# An antibody on the strands and short helix of an archaeal RNase P protein

The surface this antibody covers runs from a β-strand, through a serine-rich loop, and over a short acidic helix. Neighboring strands add hydrophobic side chains, and a lysine-bearing loop lies at one edge. The target is Ribonuclease P protein component 1 from an unclassified Candidatus Heimdallarchaeota archaeon, possibly just one domain of it.

Target sequence: MSRENSTKRKSRVWRILSSSLVGLEIEVIQSSSEDLVGVKGVIEEETSNLLGVLTKKKILWIPKLNQVFKIKITDGTTILVEGYLIKGTPETRVRKKIPNW

Starting antibody Fv, with heavy (VH) and light (VL) chains: VH: QVQLVQSGAEVKKPGSSVKVSCKASGGSLSNSFISWVRQAPGQGLEWMGWINPEYDTYNYAQKFQGRVIITADESSNTAYMELNSLKSEDTAVYYCAKGEPYYDSSSGLYRYTGFAIWGQGTMVTVSS VL: DIVLTQTPLSLPVSLGDQASISCRSSQSVQSFFGSNNLHWYLQKPGQSPKLLIYKVSNLHSGVPDRFSGSGSGTDFTLKISRVEAEDLGVYFCSQVGLQLRTTFGAGTKLELK

Backbone model:
């Protein structure tokens, strides 16, 4: 894949992640709190520091920090995201430059 | 202490399926990850996948994706591993295993050991 | 997948010897949060594997203090200060990565000369 296509893809992914995360599928794949690994569902709500994840059983409130997430974005692809990258609200995230990830 | 007791040995023909059970006693399966690990005769250990009954989630090793189904029945406190389209290379002892949770006071977090608790193993023989 | 390479594959000893077993990973096993989820097991003939050491250096309950573990990143070692007959068998290292995906080393057989 050319360097130009890779840059365009990173920009598109960041536009999605800097917008509201509500409606995206997410899974905790690594955590400082190991009991959180395997939490999976659709993001129903988002605060600056938490994700409300609708699982098959109930909504679980998951800290954004100290997690590694697997997120299915709107084009159907799955990406790995460290939780610090999605801290804050969509409004604050959209003002940031594209992270080095 | 939780104990894991597995179903008995099985002899299968190529192309068939096997379903091995793993019943927990002395504790609930719902509070842990249950893994399946196999060992061919004279060979090493091979991880197949896990289930977490609390979150109703699972993960499979790529080698077994499409052939393995790992499930749990919380009402009977039993996990299952089903392996389809059996080949002679699938002849092995199949183990269920789980870690133990512990509280790490230095971090304030709950963590898991490695596989501290193992079933006795189930020999599955696939005749060629 | 992370590949774990154990050396040696066979380790002949006399009782009372020191023993050292190496486990090297194809890439760092360190989590995003700094922990190394590397574990050691002993399997005696006809038995299920038994956890000896978890997270590099923590002895599991009931494991004698003649066992120790060390290392970080890609290079890990299990040591036995004075081998006893009950220590004979096959030793496996394992690592646990993202999504709790696990791999094992091929094993090291500790046996009498």
């Amino acid at each position: 894949m050319s360097r130009e296509n890779s840059t365009k893809r990173k920009s598109r992914v960041w536009r999605i992640l800097s917008s509201s995360l509500v409606g995206l599928e997410i899974e905790v794949i690594q955590s400082s709190s190991e009991d959180l690994v395997g939490v999976k569902g659709v993001i129903e709500e988002e605060t600056s520091n938490l994700l409300g994840v609708l699982t098959k059983k109930k909504i679980l409130w998951i800290p954004k920090l100290n997690q590694v997430f697997k997120i299915k974005i709107t084009d159907g692809t799955t990406i790995l995201v460290e939780g610090y990258l999605i801290k804050g609200t969509p409004e604050t995230r959209v003002r940031k430059k594209i992270p080095n990830w | 202490q939780v104990q894991l007791v597995q179903s008995g040995a099985e002899v299968k023909k190529p192309g068939s399926s096997v379903k091995v059970s793993c019943k927990a006693s002395g504790g609930s399966l719902s509070n842990s990850f249950i893994s399946w690990v196999r060992q061919a005769p004279g060979q090493g250990l091979e991880w197949m996948g896990w289930i977490n009954p609390e979150y109703d989630t699972y993960n499979y090793a790529q080698k077994f994706q499409g052939r393995v189904i790992i499930t749990a029945d919380e009402s009977s406190n039993t996990a299952y591993m089903e392996l389809n389209s059996l080949k002679s290379e699938d002849t092995a002892v199949y183990y269920c295993a789980k870690g133990e949770p512990y509280y790490d006071s230095s971090s304030g977090l709950y963590r898991y050991t490695g596989f501290a608790i193992w079933g006795q193993g189930t020999m599955v023989t696939v005749s060629s | 997948d992370i590949v774990l390479t154990q050396t040696p594959l066979s380790l002949p000893v006399s009782l009372g010897d020191q023993a050292s077993i190496s486990c090297r990973s194809s890439q760092s096993v360190q989590s995003f949060f700094g922990s190394n989820n590397l574990h050691w097991y002993l399997q005696k003939p006809g038995q299920s594997p038994k956890l000896l050491i978890y997270k590099v250096s923590n002895l599991h309950s009931g494991v004698p203090d003649r066992f120790s573990g060390s290392g970080s990143g890609t290079d890990f070692t299990l040591k036995i200060s004075r081998v006893e007959a009950e220590d004979l068998g096959v030793y496996f290292c394992s690592q646990v990565g993202l999504q709790l995906r696990t791999t094992f080393g091929a094993g090291t057989k500790l046996e009498l000369k």

Residues are numbered sequentially along each chain, without an antibody numbering scheme. Every structure and every change in binding here comes from prediction, with nothing measured.

In the starting model, the light chain covers target I29, Q30 and V68. Heavy CDR-H3 lies along target S32 and S33 and the helix residues E34 and D35, while CDR-H2 reaches from target G38 to K56 and K57. Each step makes one substitution in the best design so far.

## CDR-H2 and CDR-L3, on either side of target V37

In step 1, heavy N52F appears strongly detrimental to predicted binding. The original asparagine in CDR-H2 only grazes target V37, and with phenylalanine the antibody can no longer be placed reliably on the target. A ring beside a valine sounds attractive, but there may be no room for it. The starting design stays.

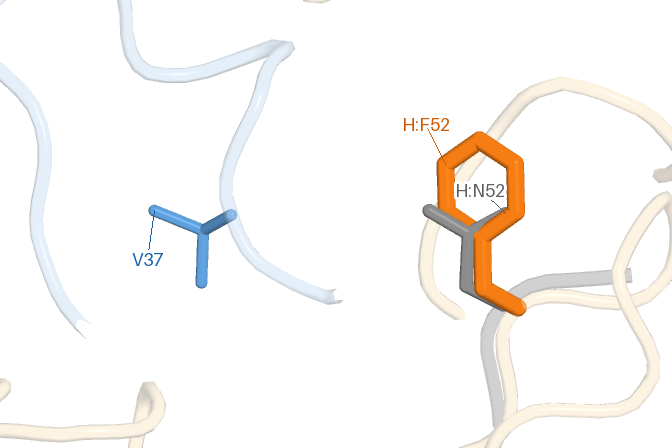
Heavy N52F near target V37, with the variant laid onto the earlier design's pose and, as in all close-ups, the old side chain gray, the new one orange and target residues blue. In every panel, a dashed line is a polar contact in that particular model; the discussion ignores those that don't recur across predictions.

Step 2 places light L98D in the best design so far, and predicted binding shifts sharply for the worse. This CDR-L3 leucine rests against target I29 and Q30, whereas the aspartate variant has no dependable pose. A short, charged side chain is probably a poor cover for an isoleucine, since it must shed water and gets little in return.

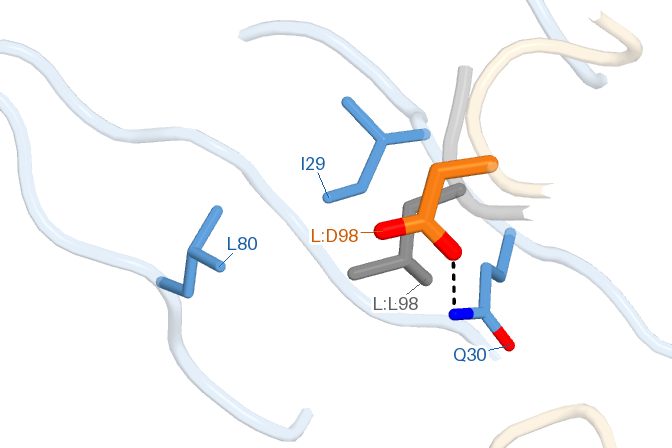
Light L98D with target I29, Q30 and L80.

The light L98Y variant of step 3 is expected to bind much less strongly. Tyrosine offers plenty of nonpolar surface to replace the leucine's contact with target I29 and Q30, yet the modelled complex becomes uncertain. Shape seems to matter alongside polarity, and a long, flat ring may not fit where a branched chain does. Leucine stays.

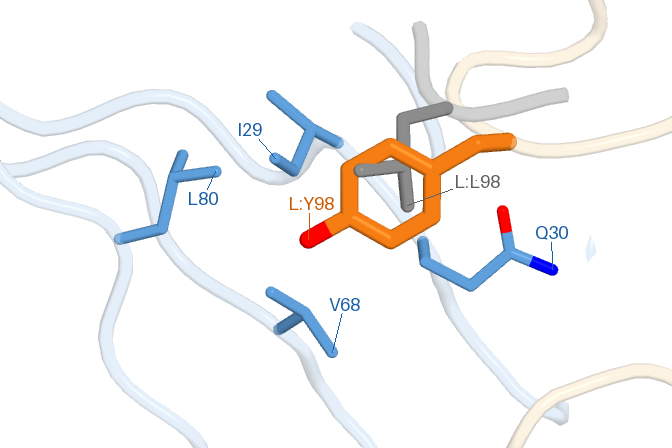
Light L98Y with target I29, Q30, V68 and L80.

In step 4, heavy Y55M looks very damaging to predicted binding. The CDR-H2 tyrosine lies against target G38, V39 and L60 and hydrogen-bonds to the backbone of target D35. No trustworthy pose emerges with methionine, which has neither the ring nor the hydroxyl. Either loss could be responsible, and the tyrosine is kept.

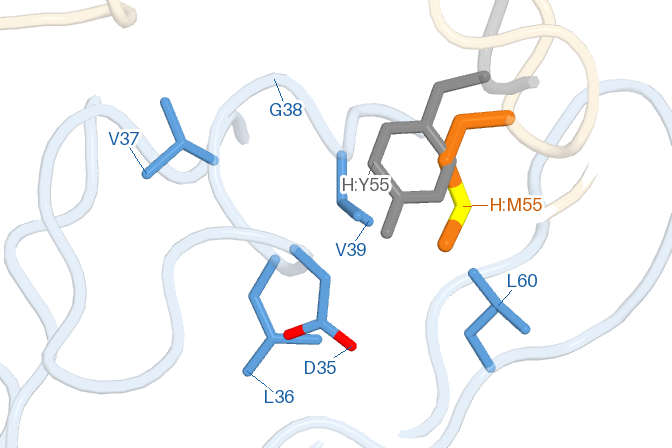
Heavy Y55M with target D35 through V39 and L60.

Light Q99Y, introduced in step 5, shifts computed binding unfavorably. The CDR-L3 glutamine touches target I29, and their backbones share a hydrogen bond. Tyrosine could in principle keep that bond, but the variant's placement is too uncertain to tell. Its bulk may disturb the close approach that backbone pairing requires, so it is dropped.

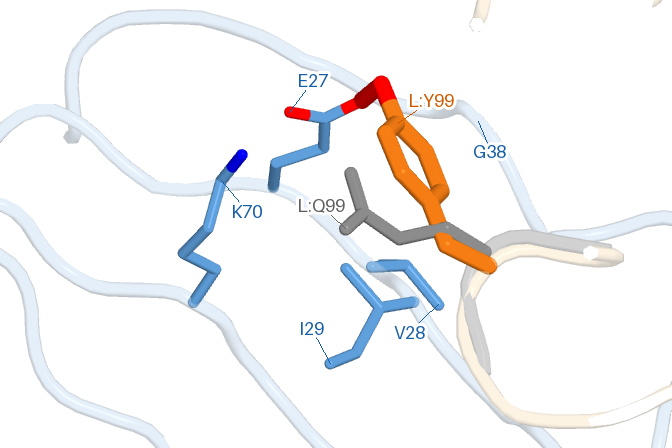
Light Q99Y with target E27, V28, I29, G38 and K70.

The light G97N variant of step 6 is predicted to bind about as strongly as the best design so far. The CDR-L3 glycine just brushes target Q30, and the asparagine makes no consistent target contact.

The pose does move. Heavy W50 comes against target V37, heavy N52 hydrogen-bonds to that valine's backbone, and heavy Y55 meets target T55. In exchange, heavy P53 loses its backbone hydrogen bond to target K57, heavy Y55 loses its bond to target D35, and heavy D56 no longer nestles against target K56. These changes may roughly cancel, and the glycine is retained.

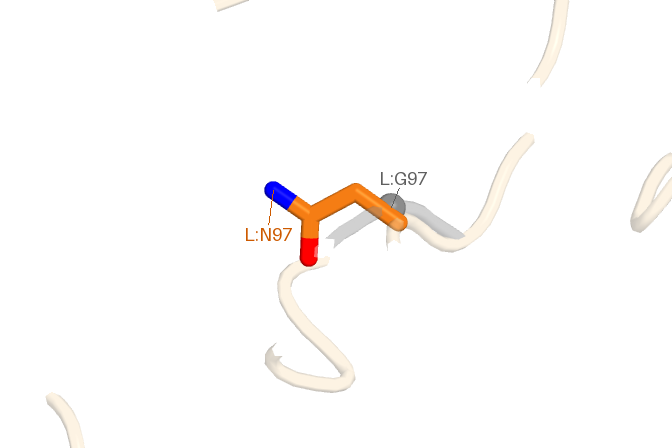
Light G97N, with the old binder laid onto the new pose and no target residue close enough to be drawn.

## The light chain around target Q30

In step 7, light F33L appears detrimental to binding in the prediction. The CDR-L1 phenylalanine spreads across target Q30, S31 and S32 and over to N66, Q67 and V68. With leucine, the antibody's position becomes doubtful. A smaller hydrophobic side chain probably cannot span this patch as the ring does, and it is not adopted.

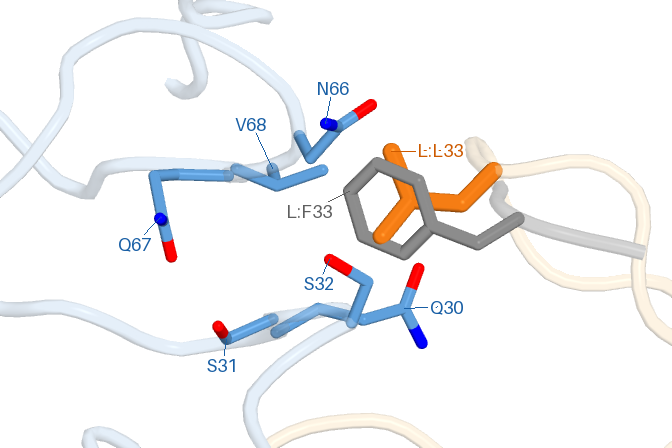
Light F33L with target Q30 through S32 and N66 through V68.

Step 8 puts light G97K into the best design so far, with a large unfavorable shift in predicted binding. The glycine's faint contact with target Q30 gives way to a complex that cannot be modelled with confidence. Since asparagine is tolerated here, glycine itself is not essential. Lysine's length or charge is the likelier problem.

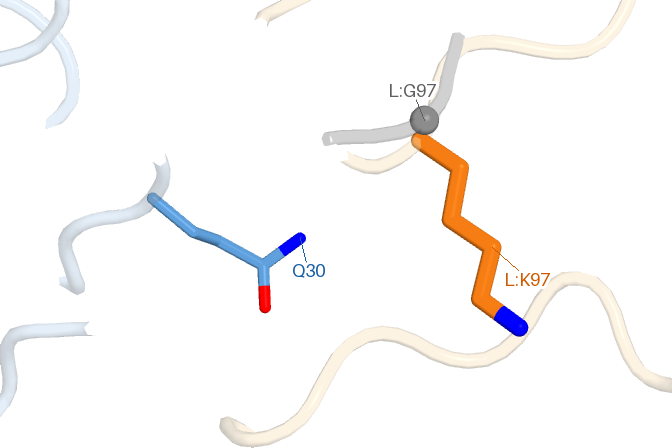
Light G97K with target Q30.

The light F33K variant of step 9 is expected to bind far less strongly. It gives up the ring that bridges target Q30 and V68, and no reliable pose remains. The predicted loss is larger than with leucine, which suggests that nonpolar character preserves something here and that a flexible, charged chain suits the patch even less.

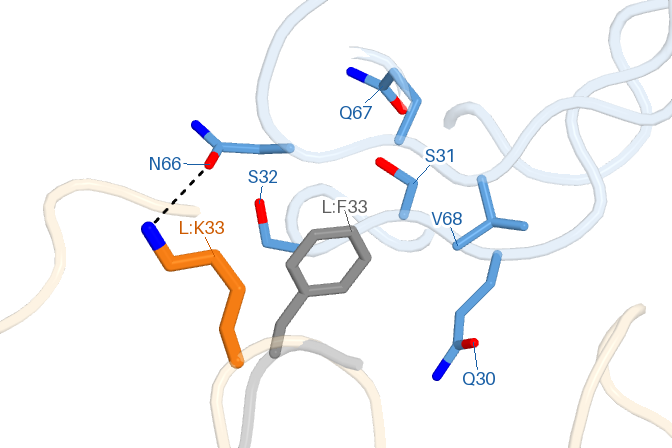
Light F33K with target Q30 through S32 and N66 through V68.

In step 10, light S31H looks highly detrimental to computed binding. The CDR-L1 serine makes only a glancing contact with target Q30, and the histidine variant has no well-defined placement. So slight a contact does not explain the loss, although a larger side chain might disturb the loop carrying light F32 and F33. The starting design is still the best design so far.

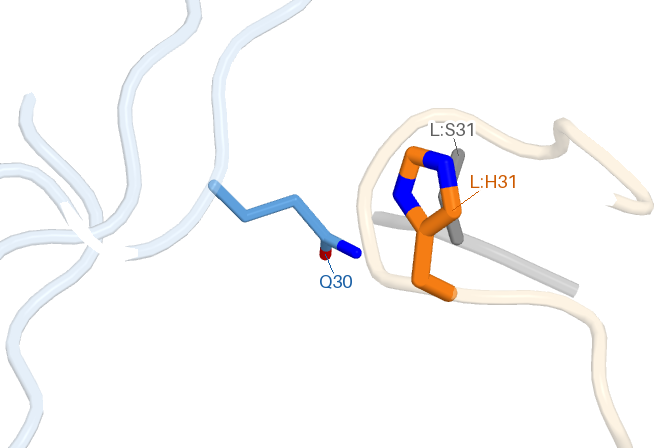
Light S31H with target Q30.

## The heavy chain along target S32 to V37

Step 11 introduces heavy R111K, which shifts predicted binding favorably. The CDR-H3 arginine leans on target E34 and forms a salt bridge with it. Lysine still leans on E34, but trades the salt bridge for a hydrogen bond to the backbone of target S32.

Giving up a salt bridge may cost little here because light K55 also pairs with target E34, and the slimmer lysine may fit more easily. This variant becomes the best design so far.

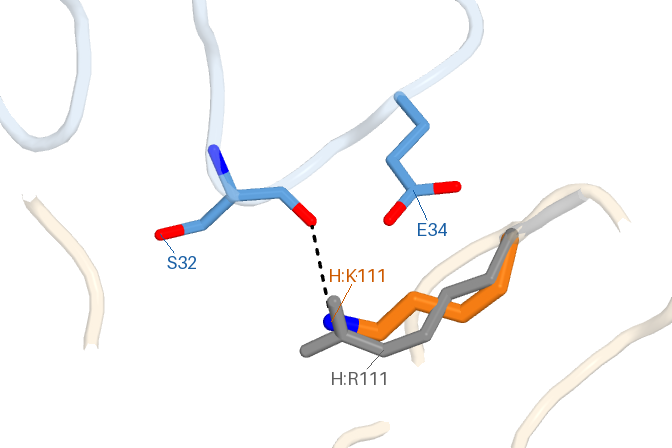
Heavy R111K with target S32 and E34.

The heavy N52Y variant of step 12 is predicted to bind much less strongly. As with phenylalanine, replacing the asparagine at the edge of target V37 leaves no credible pose. The added hydroxyl brings no rescue, so aromatic bulk looks like the shared difficulty. The asparagine stays.

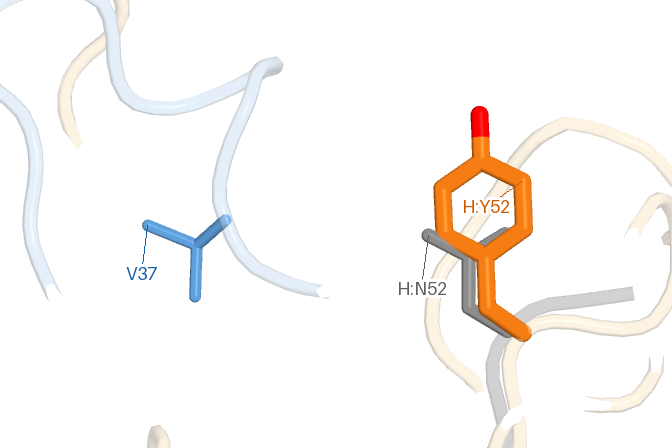
Heavy N52Y near target V37, with the variant laid onto the earlier design's pose.

In step 13, heavy L109H appears beneficial to predicted binding. The CDR-H3 leucine sits against target S32 and S33. Histidine keeps that contact and adds a hydrogen bond to S33. A polar ring plausibly suits these serines because it can both cover them and bond with them, which leucine's side chain cannot. It is carried forward alongside heavy R111K.

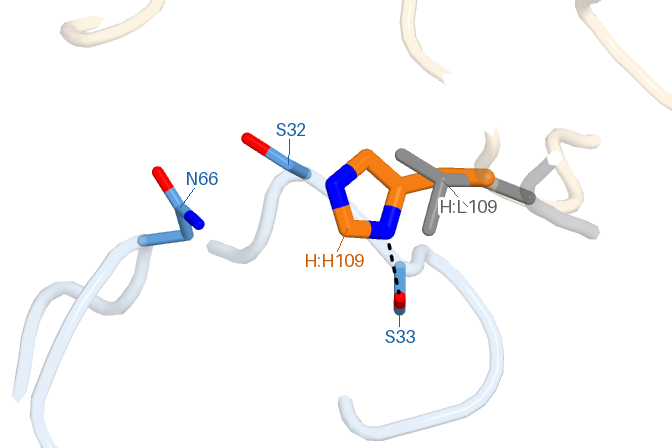
Heavy L109H with target S32, S33 and N66.

Heavy Y110K, added in step 14, moves computed binding in a favorable direction. The tyrosine's contact is a hydrogen bond between its backbone and that of target E34. Lysine preserves this and also settles against target D35, while elsewhere heavy Y55 slips off target G38.

A positive charge beside an acidic helix is a reasonable explanation, though the model shows no salt bridge from this lysine. The substitution joins the best design so far.

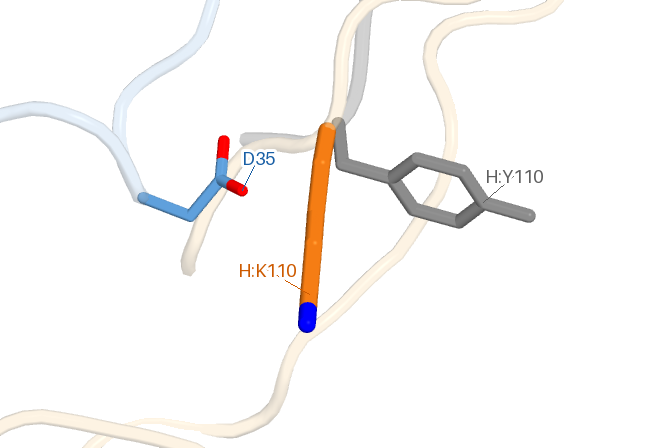
Heavy Y110K with target D35.

## The light chain from target V37 to V68

The light L100M variant of step 15 is expected to bind about as strongly as the best design so far. Leucine and methionine both rest on target V37 from this CDR-L3 position. The valine seems to accept either of these similarly sized nonpolar partners, and the leucine remains.

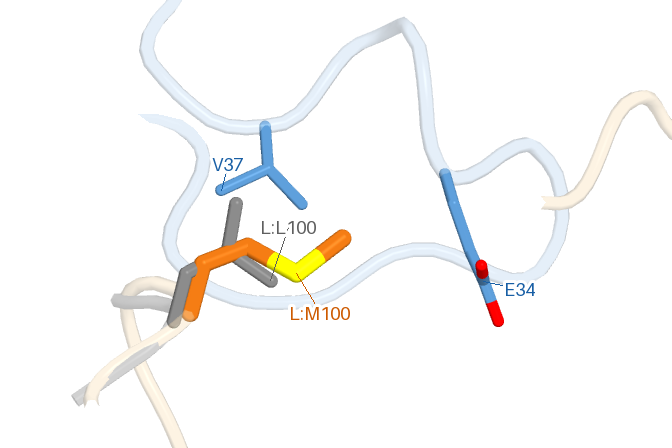
Light L100M with target E34 and V37.

In step 16, light L98E appears detrimental to modelled binding. Glutamate keeps the leucine's contacts with target I29 and Q30 and even adds a hydrogen bond to Q30. However, heavy F33 loses touch with target V37, and light F32 with target L80, a contact picked up since the start.

The new bond probably cannot repay those losses and the cost of putting a charge against an isoleucine. As with aspartate and tyrosine, leucine is preferred.

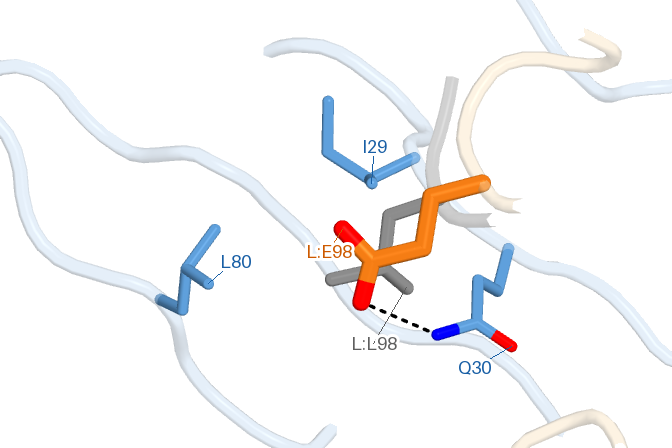
Light L98E with target I29, Q30 and L80.

Step 17 tries light F33L again, now alongside the CDR-H3 substitutions, and predicted binding shifts unfavorably. This time the pose can be read. Leucine keeps the phenylalanine's contacts with target Q30, S31, N66 and V68 but no longer reaches Q67. That supports the idea that the ring's breadth matters, and the phenylalanine stays.

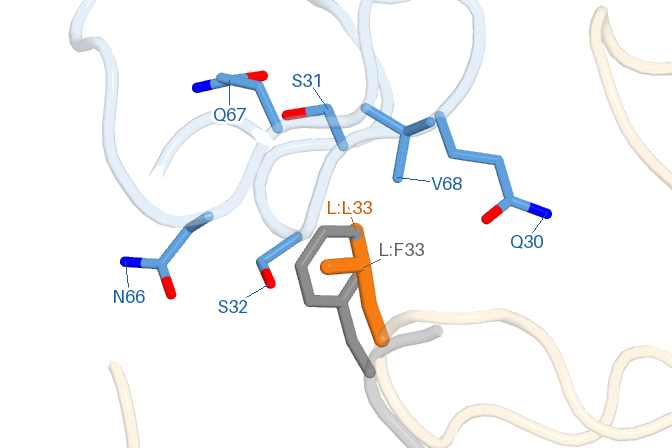
Light F33L with target Q30 through S32 and N66 through V68.

## The whole interface

The best design overall carries heavy L109H+Y110K+R111K, with the light chain unchanged. It is predicted to bind far better than the starting design, and its interface is modelled with confidence.

Final sequences: VH: QVQLVQSGAEVKKPGSSVKVSCKASGGSLSNSFISWVRQAPGQGLEWMGWINPEYDTYNYAQKFQGRVIITADESSNTAYMELNSLKSEDTAVYYCAKGEPYYDSSSGHKKYTGFAIWGQGTMVTVSS VL: DIVLTQTPLSLPVSLGDQASISCRSSQSVQSFFGSNNLHWYLQKPGQSPKLLIYKVSNLHSGVPDRFSGSGSGTDFTLKISRVEAEDLGVYFCSQVGLQLRTTFGAGTKLELK

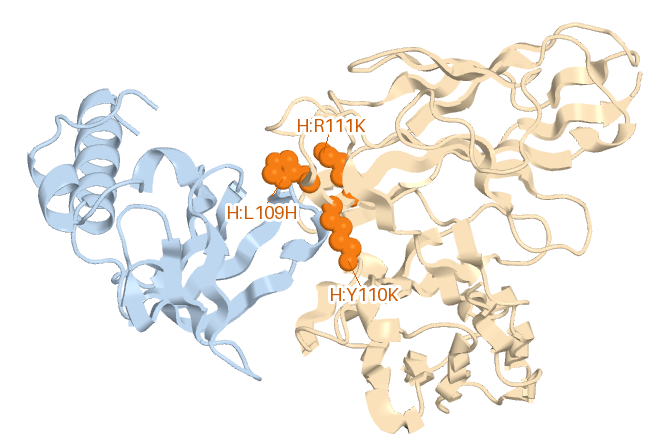
The whole final complex, with the target pale blue, the binder pale orange and the side chains that differ from the start shown as orange spheres.

Along target S32 to D35, the predictions favor polar and positively charged side chains in CDR-H3. Heavy H109 hydrogen-bonds to target S33, while heavy K110 and K111 lie against target D35 and E34. The bond from heavy K111 to target S32 is absent from the final model, so it may not be the reason lysine is preferred. Target E34 also takes backbone hydrogen bonds from heavy K110 and Y112 and a salt bridge from light K55.

On the strands, the predictions favor closely fitted, mostly nonpolar shapes. That means a broad ring at light 33 between target Q30 and V68, and leucine at light 98 against target I29. Glutamine is preferred to tyrosine at light 99, where it pairs with the backbone of target I29 and ends up hydrogen-bonded to target E27. Heavy 55 favors tyrosine, which covers target V39 and L60 while bonding to the backbone of D35, and light 100 accepts leucine or methionine against target V37. At the edge, heavy D56 and E74 form salt bridges with target K56 and K57, though no step tests them.

The predictions argue against acids or tyrosine at light 98, leucine or lysine at light 33, and methionine at heavy 55. They also disfavor aromatic rings at heavy 52, histidine at light 31 and lysine at light 97. Those small residues hardly contact the target, but that does not mean there is space beside them to fill.